Shaping a nanobody to fit a bacterial HEAT repeat protein

The target is a bacterial protein containing HEAT repeats, a fold built from stacked pairs of helices. The sequence shown may be just one domain of it. The binding site runs across several helices and the short loops beside them.

Target sequence: MFRTTSHDSALEKEEVLYRQLGSLDAEQVAVALLELSRGDVNLERAAATCLQYLNDEDRCVRQCAVNSLTVLARRGAPLDLRATIYTLQRISMNGDDLNGSIPDALVVLQGIHLSRERWVQPLQDDYA

The binder is a 112-residue nanobody, with three variable loops (CDR1, CDR2 and CDR3) on a supporting framework.

Starting design: EVQLVESGGGLVQAGGSLRLSCVASGITIENHPMAWYRQPPGNERDWVATIIPDRGYYADSVKGRFTVSRDNAKNTLYLQMNSLEPEDTATYYCWDRRNSIWGQGTLVTVSS

Modelled complex:
């Protein structure tokens, strides 16, 4: 029995997840999004991919896309936080918060956005 | 109206090549998860390839012979099929996962 290196095994698992994201079975897609968000994967690609599923026809896939983006954001995936927050707010305004997934994601994403703003802008001077 | 229209099918000899096209209208397909499926005569639809967003993933039976790609300027998905075999004979469909839309299909017949 041959063992692949840890890196090679991770690449094989990542490929399987992307194949599953193309499935006709929405449950399989939803599970694959969550696994992608937690896996040893390219975070930039994973985040870009999950964004594409925010507008999926299947509601459970949309919910898992939101949850996956939240996980990836916590992991430091490069996301346009302003655009992502805006997109989620628009979806929520249309009356579907995906069983609370959008409010939960907004809390996380807005918190990360504020932390990055303070770090990048060392002087926010309220004292003129 | 949202439509996907496949073309490029036909009769080809074994070992030949074809390029299938899937032109989208009513939607922009850039970055959409999209796939090619095929339905051999008298059988169920089988997955062939998926593109997400610009990387292709393939069924084992076509890996190394088929390449999926897209041209965003033409709003078109492609399937380049090389080294065709009689077992590749099928009606080929493109599918947009995000909108759950199928094309009408294009028939590929590979003769011995």
């Amino acid at each position: 029995m041959f063992r692949t290196t840890s890196h090679d095994s991770a690449l094989e698992k990542e490929e399987v997840l992307y194949r599953q994201l193309g499935s006709l079975d929405a449950e399989q897609v939803a599970v694959a999004l969550l696994e992608l968000s937690r896996g040893d994967v390219n975070l930039e690609r994973a985040a870009a991919t999950c964004l594409q599923y925010l507008n999926d026809e299947d509601r459970c896939v949309r919910q898992c896309a939101v949850n996956s983006l939240t996980v990836l954001a916590r992991r430091g995936a490069p996301l346009d936080l302003r655009a992502t927050i805006y997109t989620l707010q628009r979806i929520s305004m249309n009356g579907d918060d995906l069983n609370g997934s959008i409010p939960d994601a907004l809390v996380v994403l807005q918190g990360i956005h504020l932390s990055r703003e303070r770090w990048v802008q060392p002087l926010q001077d309220d004292y003129a | 109206e949202v439509q996907l229209v496949e073309s490029g099918g036909g009769l080809v000899q074994a070992g030949g090549s074809l390029r299938l096209s899937c032109v989208a209208s009513g939607i922009t397909i850039e970055n959409h998860p999209m796939a090619w499926y095929r339905q051999p005569p008298g059988n169920e639809r089988d997955w062939v390839a998926t593109i997400i967003p610009d990387r292709g993933y393939y069924a084992d039976s076509v890996k190394g012979r088929f390449t999926v790609s897209r041209d965003n300027a033409k709003n078109t998905l492609y399937l380049q099929m090389n080294s065709l075999e009689p077992e590749d004979t099928a009606t080929y469909y493109c599918w947009d996962r995000r909108n759950s839309i199928w094309g009408q299909g294009t028939l590929v017949t590979v003769s011995s």

Residues are numbered sequentially along each chain, not by an antibody scheme. Every structure and binding effect here is computed, not measured. Each mutant is made from the working design, the best so far, and compared with it. All changes are in the binder.

Does p.Asn31Leu/p.Ser100Asn strengthen the binder's hold? Asn31 in CDR1 only grazes target Gln52, while Ser100 in CDR3 rests against target Glu57.

Result: Yes, predicted binding strengthens, and this becomes the working design. Leu31 settles against target Gln52, and Asn100 keeps the contact with target Glu57. The leucine's closer fit may help, but the two changes cannot be credited separately.

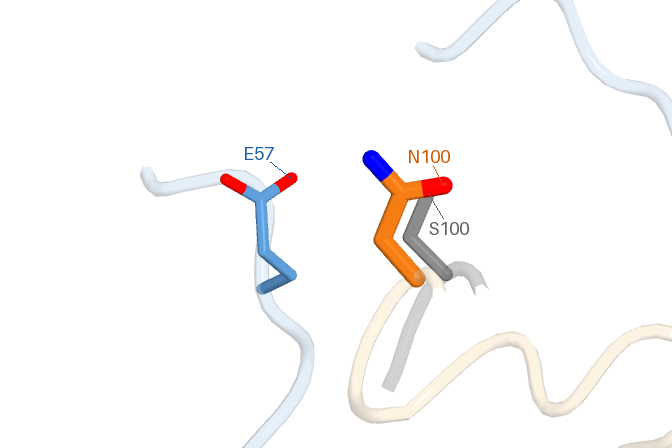
The p.Ser100Asn change beside target Glu57, with the old side chain gray, the new one orange and target residues blue. Only one of the repeated predictions is pictured each time, with dashes for its possible hydrogen bonds; the text counts only contacts that most of the models share.

Consider p.Thr28Ile/p.Pro53Leu. Does it raise, lower or preserve binding? Thr28 in CDR1 has no lasting contact with the target, and Pro53 in CDR2 just brushes target Thr49.

Result: It raises predicted binding greatly, and both changes are carried forward. Ile28 also stays off the target, but Leu53 lies against target Ala48 and Gln52. Binder Asp54 gains a salt bridge to target Arg45, and the backbone of binder Glu30 hydrogen-bonds to target Gln52, which loses its bond to binder Arg98. Leucine's longer reach and freer backbone plausibly seat CDR2 better, though Ile28 could contribute indirectly.

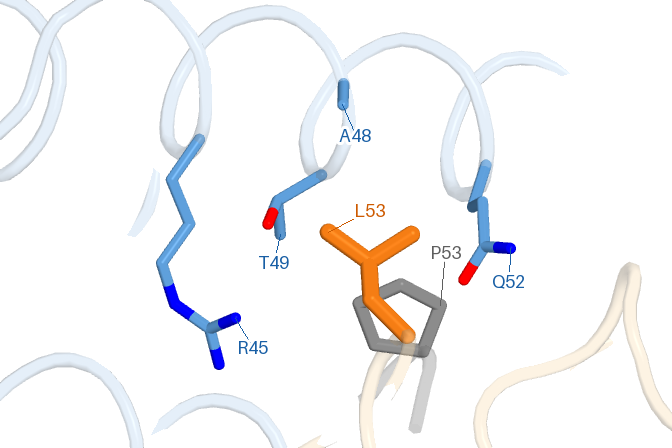
The p.Pro53Leu change with target Arg45, Ala48, Thr49 and Gln52.

Is there any binding benefit from p.Leu53Pro/p.Arg98Phe? Leu53 covers target Ala48 and Gln52. Arg98 in CDR3 leans on target Asn55 and shares a backbone hydrogen bond with target Glu57.

Result: None. The pair is a large predicted liability, and the mutant cannot be placed reliably on the target. Restoring proline probably gives up the leucine's packing, and a rigid phenyl ring may fit poorly at 98, but there are no contacts to check either idea against.

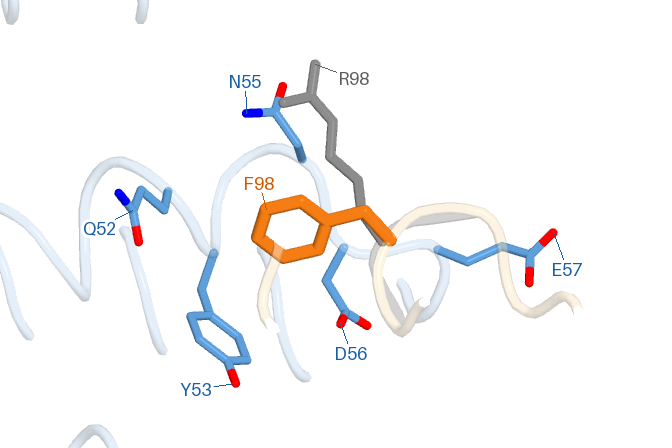
The p.Arg98Phe change with target Gln52, Tyr53, Asn55, Asp56 and Glu57.

Is p.Pro33Ile/p.Arg98His an upgrade or a downgrade? Pro33 in CDR1 nestles against target Gln52 and Tyr53, while Arg98 meets target Asn55 and Glu57.

Result: A predicted downgrade. Ile33 keeps only target Tyr53. His98 touches target Tyr53, hydrogen-bonds to target Asp56 and retains the backbone bond, while binder Ile52 picks up target Tyr18. The new contacts may not make up for losing proline's fit, though either change could be responsible.

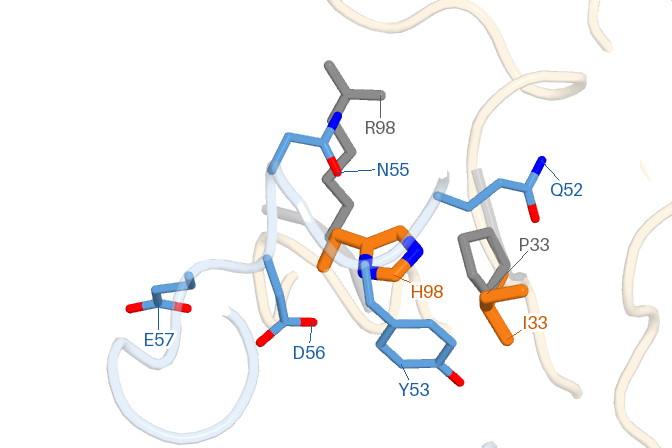
The p.Pro33Ile/p.Arg98His changes with target Gln52, Tyr53, Asn55, Asp56 and Glu57.

Does p.Pro33Leu/p.Arg98Asn tighten the grip? Again, Pro33 starts against target Gln52 and Tyr53, and Arg98 against target Asn55 and Glu57.

Result: No, modelled binding gets weaker. Leu33 keeps both of proline's partners, and Asn98 adds hydrogen bonds to target Asn55 and the backbone of target Gln52. Binder Ile52 gains target Tyr18, while binder Arg97 loses target Tyr53. These contacts do not readily explain the decline. Extra hydrogen bonds need not pay off, since polar groups must shed water to form them.

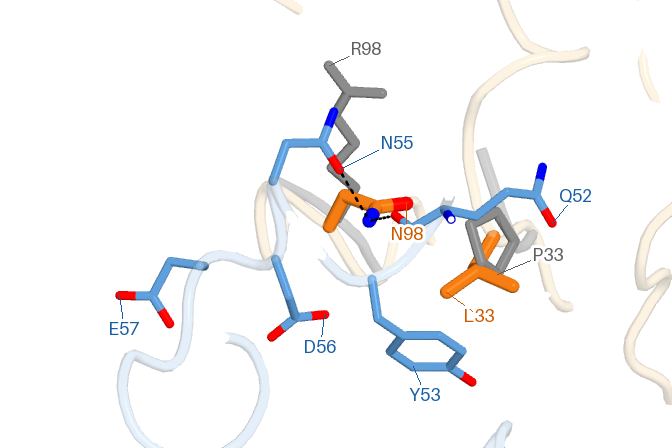
The p.Pro33Leu/p.Arg98Asn changes with target Gln52, Tyr53, Asn55, Asp56 and Glu57.

Consider p.Glu30Ser/p.Arg55Asp. Does binding rise, fall or hold? Glu30 bonds to target Gln52 through its backbone. Arg55 in CDR2 lies against target Arg45, putting like charges close together.

Result: Predicted binding falls. Ser30 keeps the backbone bond and Asp55 forms a salt bridge with target Arg45, but binder Asp54 loses its own bridge to that residue. The neighboring aspartates may compete for the same partner, so removing an apparent repulsion merely moves the bridge. The serine's share is unknown.

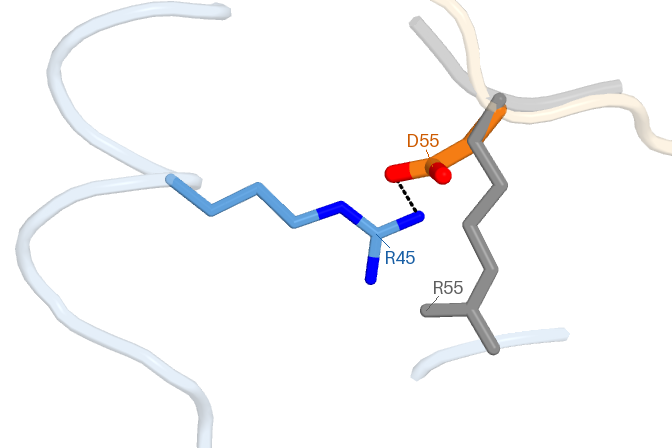
The p.Arg55Asp change beside target Arg45.

Any binding benefit from p.Pro33Ala alone? The proline ring touches target Gln52 and Tyr53.

Result: None, it is a predicted liability. Ala33 reaches target Tyr53 but not Gln52. This lone change shows that proline contributes. Since the leucine mutant kept both contacts and still declined, proline may also help by holding CDR1 in shape.

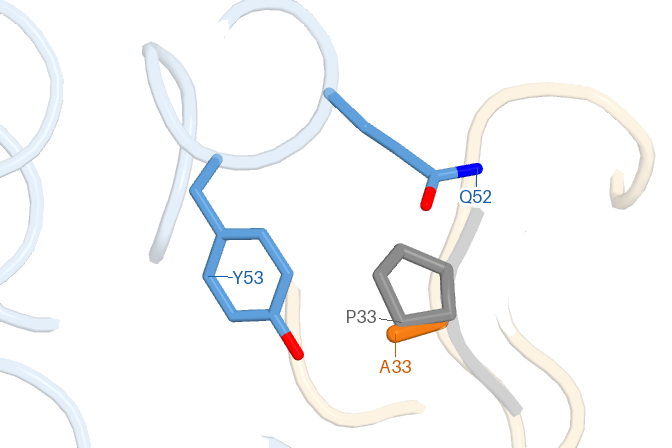
The p.Pro33Ala change with target Gln52 and Tyr53.

Is p.Trp95Ser an upgrade or a downgrade? Trp95 in CDR3 presses against Leu24 in a target loop, as do binder framework residues Tyr37 and Trp102.

Result: A large predicted downgrade. Ser95 makes no persistent contact. Binder Thr50 loses target Gly22, and binder Arg97 loses target Val29 and Tyr53, although binder Arg98 gains target Asp56. The broad tryptophan ring probably both buries the target's greasy leucine and braces its own neighbors, jobs a small polar serine cannot do.

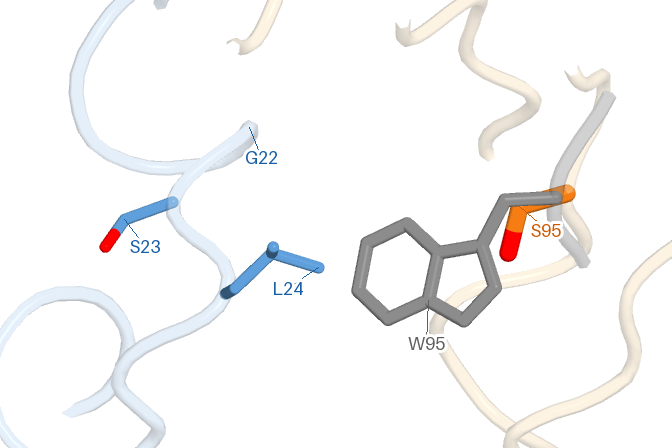
The p.Trp95Ser change with target Gly22, Ser23 and Leu24.

Does p.Arg55Ser/p.Tyr57Asn strengthen binding? Arg55 lies against target Arg45. Tyr57, also in CDR2, spans target Glu15, Tyr18 and Arg19 and hydrogen-bonds to target Arg45.

Result: No, predicted binding gets much weaker. Ser55 hardly reaches target Arg45, and the salt bridge from binder Asp54 disappears. Asn57 still hydrogen-bonds to target Arg45, but of the tyrosine's other partners it keeps only Tyr18. Shrinking both side chains likely leaves too much surface uncovered.

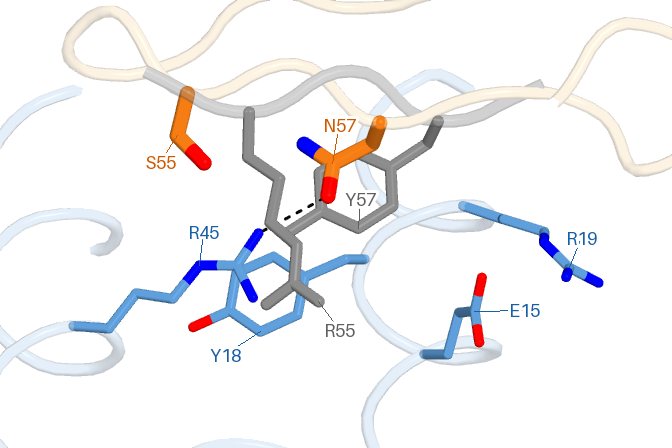
The p.Arg55Ser/p.Tyr57Asn changes with target Glu15, Tyr18, Arg19 and Arg45.

Consider p.Leu53Met/p.Asn100Asp. Does it raise, lower or preserve binding? Leu53 sits against target Ala48 and Gln52, and Asn100 against target Glu57.

Result: It lowers predicted binding. Met53 keeps target Ala48 but trades Gln52 for Arg45, while Asp100 stays next to target Glu57. Flexible methionine may fit less snugly than leucine, the new negative charge may repel the glutamate, or both.

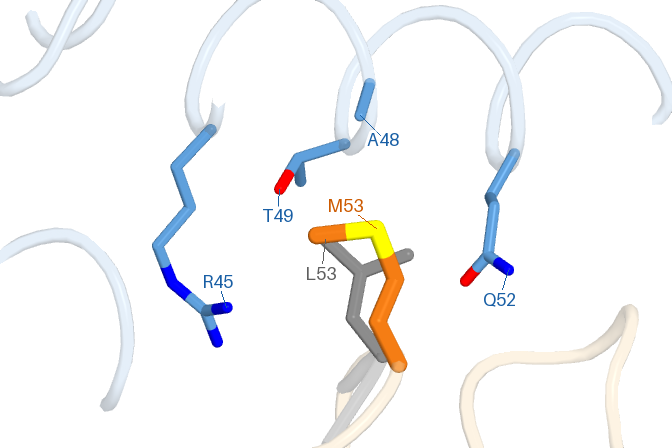
The p.Leu53Met change with target Arg45, Ala48, Thr49 and Gln52.

Is there any benefit from p.Tyr57Lys? The tyrosine covers target Glu15, Tyr18 and Arg19 and hydrogen-bonds to target Arg45.

Result: None. This single change is a severe predicted liability, leaving no dependable model of the complex. Lysine could in principle pair with target Glu15, but it lacks a flat ring and would put a positive charge near the target's arginines, which probably matters more.

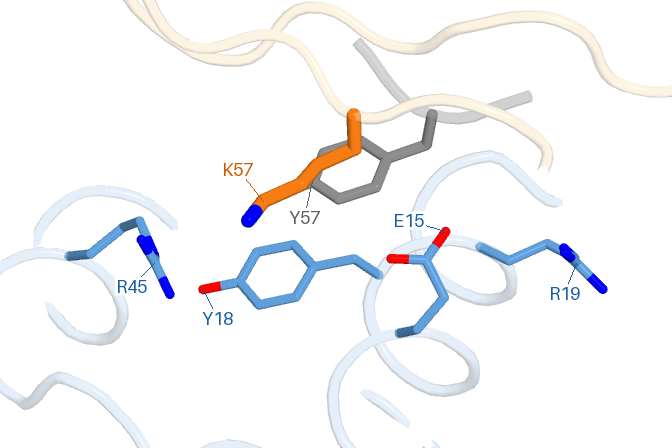
The p.Tyr57Lys change with target Glu15, Tyr18, Arg19 and Arg45.

Is p.Tyr57Arg/p.Arg98Gln an upgrade or a downgrade? Tyr57 links target Glu15, Tyr18 and Arg19 with target Arg45, while Arg98 contacts target Asn55 and Glu57.

Result: A steep predicted downgrade, again without a trustworthy binding arrangement. The similarity to the lysine mutant suggests that a positive side chain is a poor substitute at 57. Little can be concluded about Gln98.

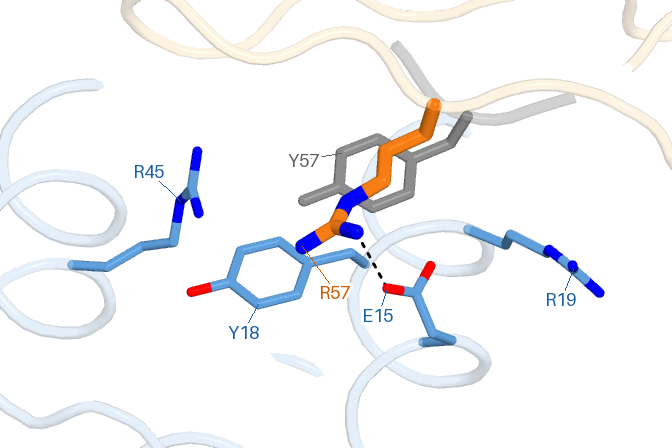
The p.Tyr57Arg change with target Glu15, Tyr18, Arg19 and Arg45.

Does p.Tyr58Trp strengthen the hold? Tyr58 in CDR2 only skims target Arg19.

Result: No, predicted binding stays roughly where it was, and the working design keeps its tyrosine. Trp58 makes the same glancing contact. A larger ring presumably has little to offer this far from the target.

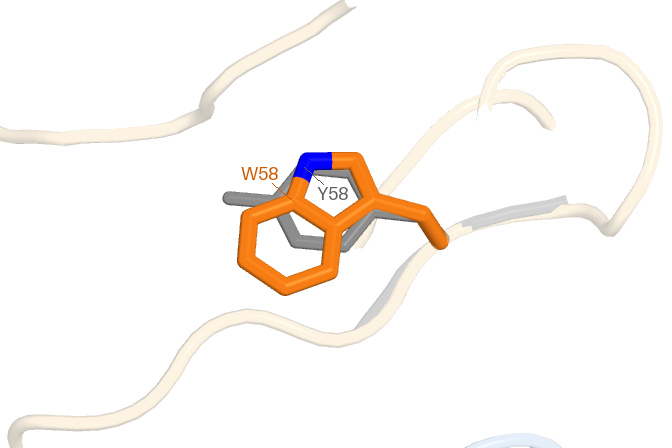
The p.Tyr58Trp change, with no target residue near enough to draw.

Consider p.Arg98Leu. Does binding rise, fall or hold? Arg98 leans on target Asn55 and bonds backbone to backbone with target Glu57.

Result: Predicted binding rises, and this becomes the working design. Leu98 keeps the backbone bond and fits among target Gln52, Tyr53, Asn55 and Asp56. The backbone of binder Leu31 also gains a hydrogen bond to target Gln52. Arginine had no salt bridge here despite the acids nearby, so a compact nonpolar side chain seems to use the space better. Even polar residues offer carbon surfaces to lean on.

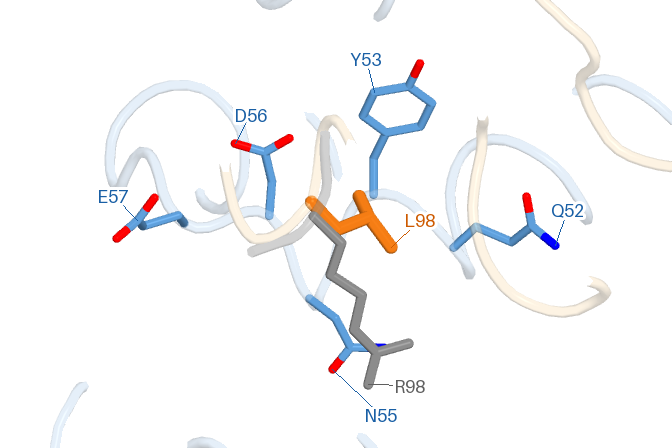
The p.Arg98Leu change with target Gln52, Tyr53, Asn55, Asp56 and Glu57.

Any binding benefit from p.Leu31Ile/p.Tyr57Phe? Leu31 bonds to target Gln52 through its backbone. Tyr57 covers target Glu15, Tyr18 and Arg19 and hydrogen-bonds to target Arg45.

Result: None, the pair is a major predicted liability. Ile31 only brushes target Gln52, and Phe57 keeps only target Tyr18. Binder Ile52 gains target Tyr18 but loses its backbone bond to target Arg45. The tyrosine's hydroxyl may anchor the ring, and isoleucine's branching near the backbone may disturb CDR1. Neither effect is isolated.

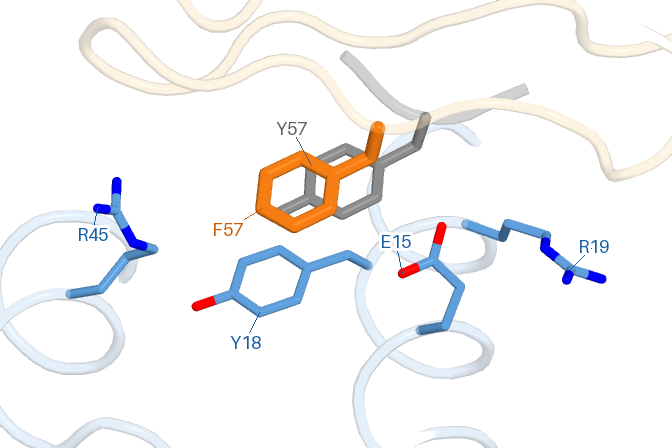
The p.Tyr57Phe change with target Glu15, Tyr18, Arg19 and Arg45.

Is p.Asp54Tyr/p.Leu98Tyr an upgrade or a downgrade? Asp54 in CDR2 forms a salt bridge with target Arg45. Leu98 sits among target Gln52, Tyr53, Asn55 and Asp56, its backbone bonded to target Glu57.

Result: A large predicted downgrade, with no reliable placement on the target. Tyrosine cannot supply the charge for the salt bridge, and its ring may crowd position 98. Either could account for the loss.

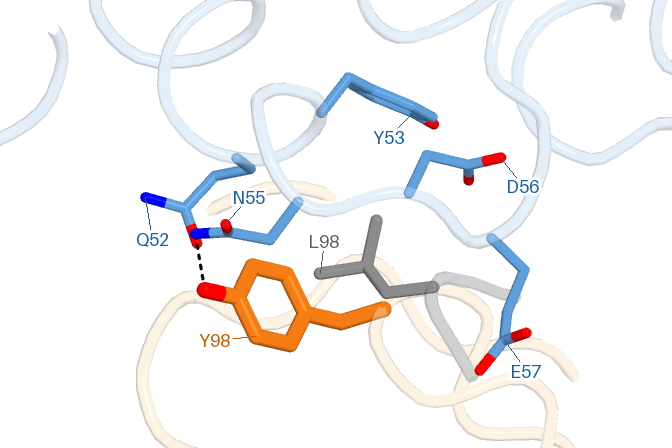
The p.Leu98Tyr change with target Gln52, Tyr53, Asn55, Asp56 and Glu57.

Does p.Ala59Gly strengthen binding? Ala59 in CDR2 makes only faint contact with target Arg19.

Result: No, computed binding is about the same, so alanine stays. Gly59 is just as peripheral, suggesting that the methyl group does little at the interface.

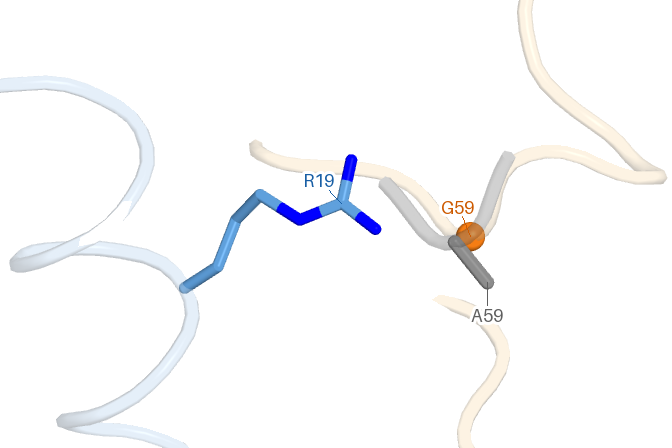
The p.Ala59Gly change near target Arg19.

Consider p.Pro33Arg/p.Ile52Leu. Does it raise, lower or preserve binding? Pro33 touches target Gln52 and Tyr53. Ile52 in CDR2 rests on target Leu21 and Thr49, and its backbone bonds to target Arg45.

Result: It lowers predicted binding sharply, and no convincing complex emerges. A long, charged arginine is probably hard to fit in proline's place, though leucine's different branching could also hurt.

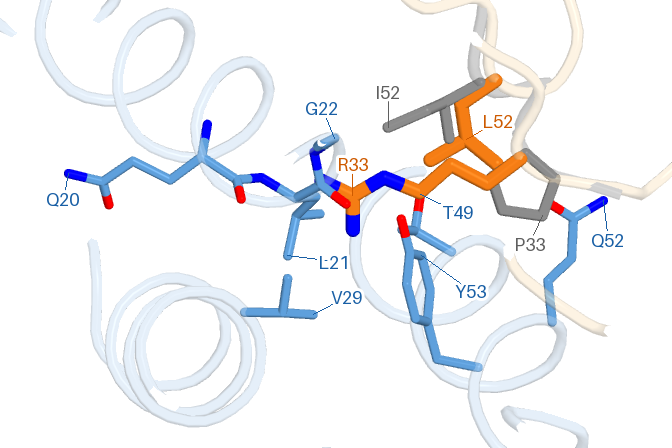
The p.Pro33Arg/p.Ile52Leu mutant laid onto the earlier design's pose, with target residues including Leu21, Thr49, Gln52 and Tyr53.

Is there any benefit from p.Leu53Pro/p.Asp54Asn? Leu53 lies against target Ala48 and Gln52, and Asp54 pairs with target Arg45.

Result: None, it is a large predicted liability. Neither Pro53 nor Asn54 stays in touch with the target. Losing the leucine's reach and the aspartate's charge together likely unseats this stretch of CDR2.

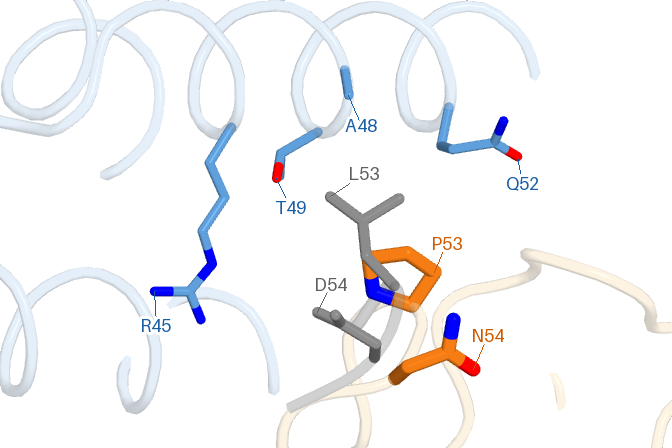
The p.Leu53Pro/p.Asp54Asn changes with target Arg45, Ala48, Thr49 and Gln52.

The best design overall carries p.Thr28Ile/p.Asn31Leu/p.Pro53Leu/p.Arg98Leu/p.Ser100Asn. It is predicted to bind far better than the starting design, with a confidently modelled interface.

Final design: EVQLVESGGGLVQAGGSLRLSCVASGIIIELHPMAWYRQPPGNERDWVATIILDRGYYADSVKGRFTVSRDNAKNTLYLQMNSLEPEDTATYYCWDRLNNIWGQGTLVTVSS

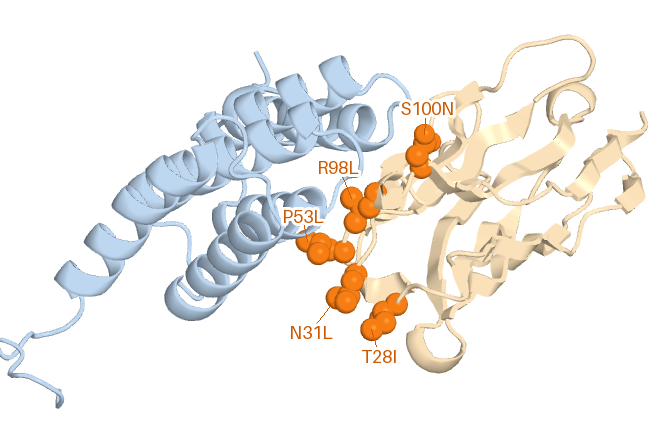
The final complex, with the target pale blue, the binder pale orange and side chains that differ from the start as orange spheres.

So what does this target want? The predictions favor close-fitting side chains around target Ala48, Gln52 and Tyr53: proline at binder position 33 and leucine at 53 and 98. They favor tryptophan at binder 95 over target Leu24, and tyrosine at binder 57 to span target Glu15, Tyr18 and Arg19 while bonding to Arg45. Single changes support the choices at 33, 57, 95 and 98. Support for binder Leu31, Ile52, Leu53, Arg55 and the salt-bridging Asp54 comes from paired changes and is less certain.

The final model also holds untested salt bridges from binder Asp60, Lys63 and Arg97 to target Arg19, Glu15 and Asp56, respectively, while binder positions 58 and 59 appear tolerant. The predictions argue against a small polar residue at binder 95, a positive charge at 57 and replacing the proline at 33. More tentatively, they disfavor proline at binder 53, bulky rings at 98, and any change that costs Asp54 its salt bridge to target Arg45.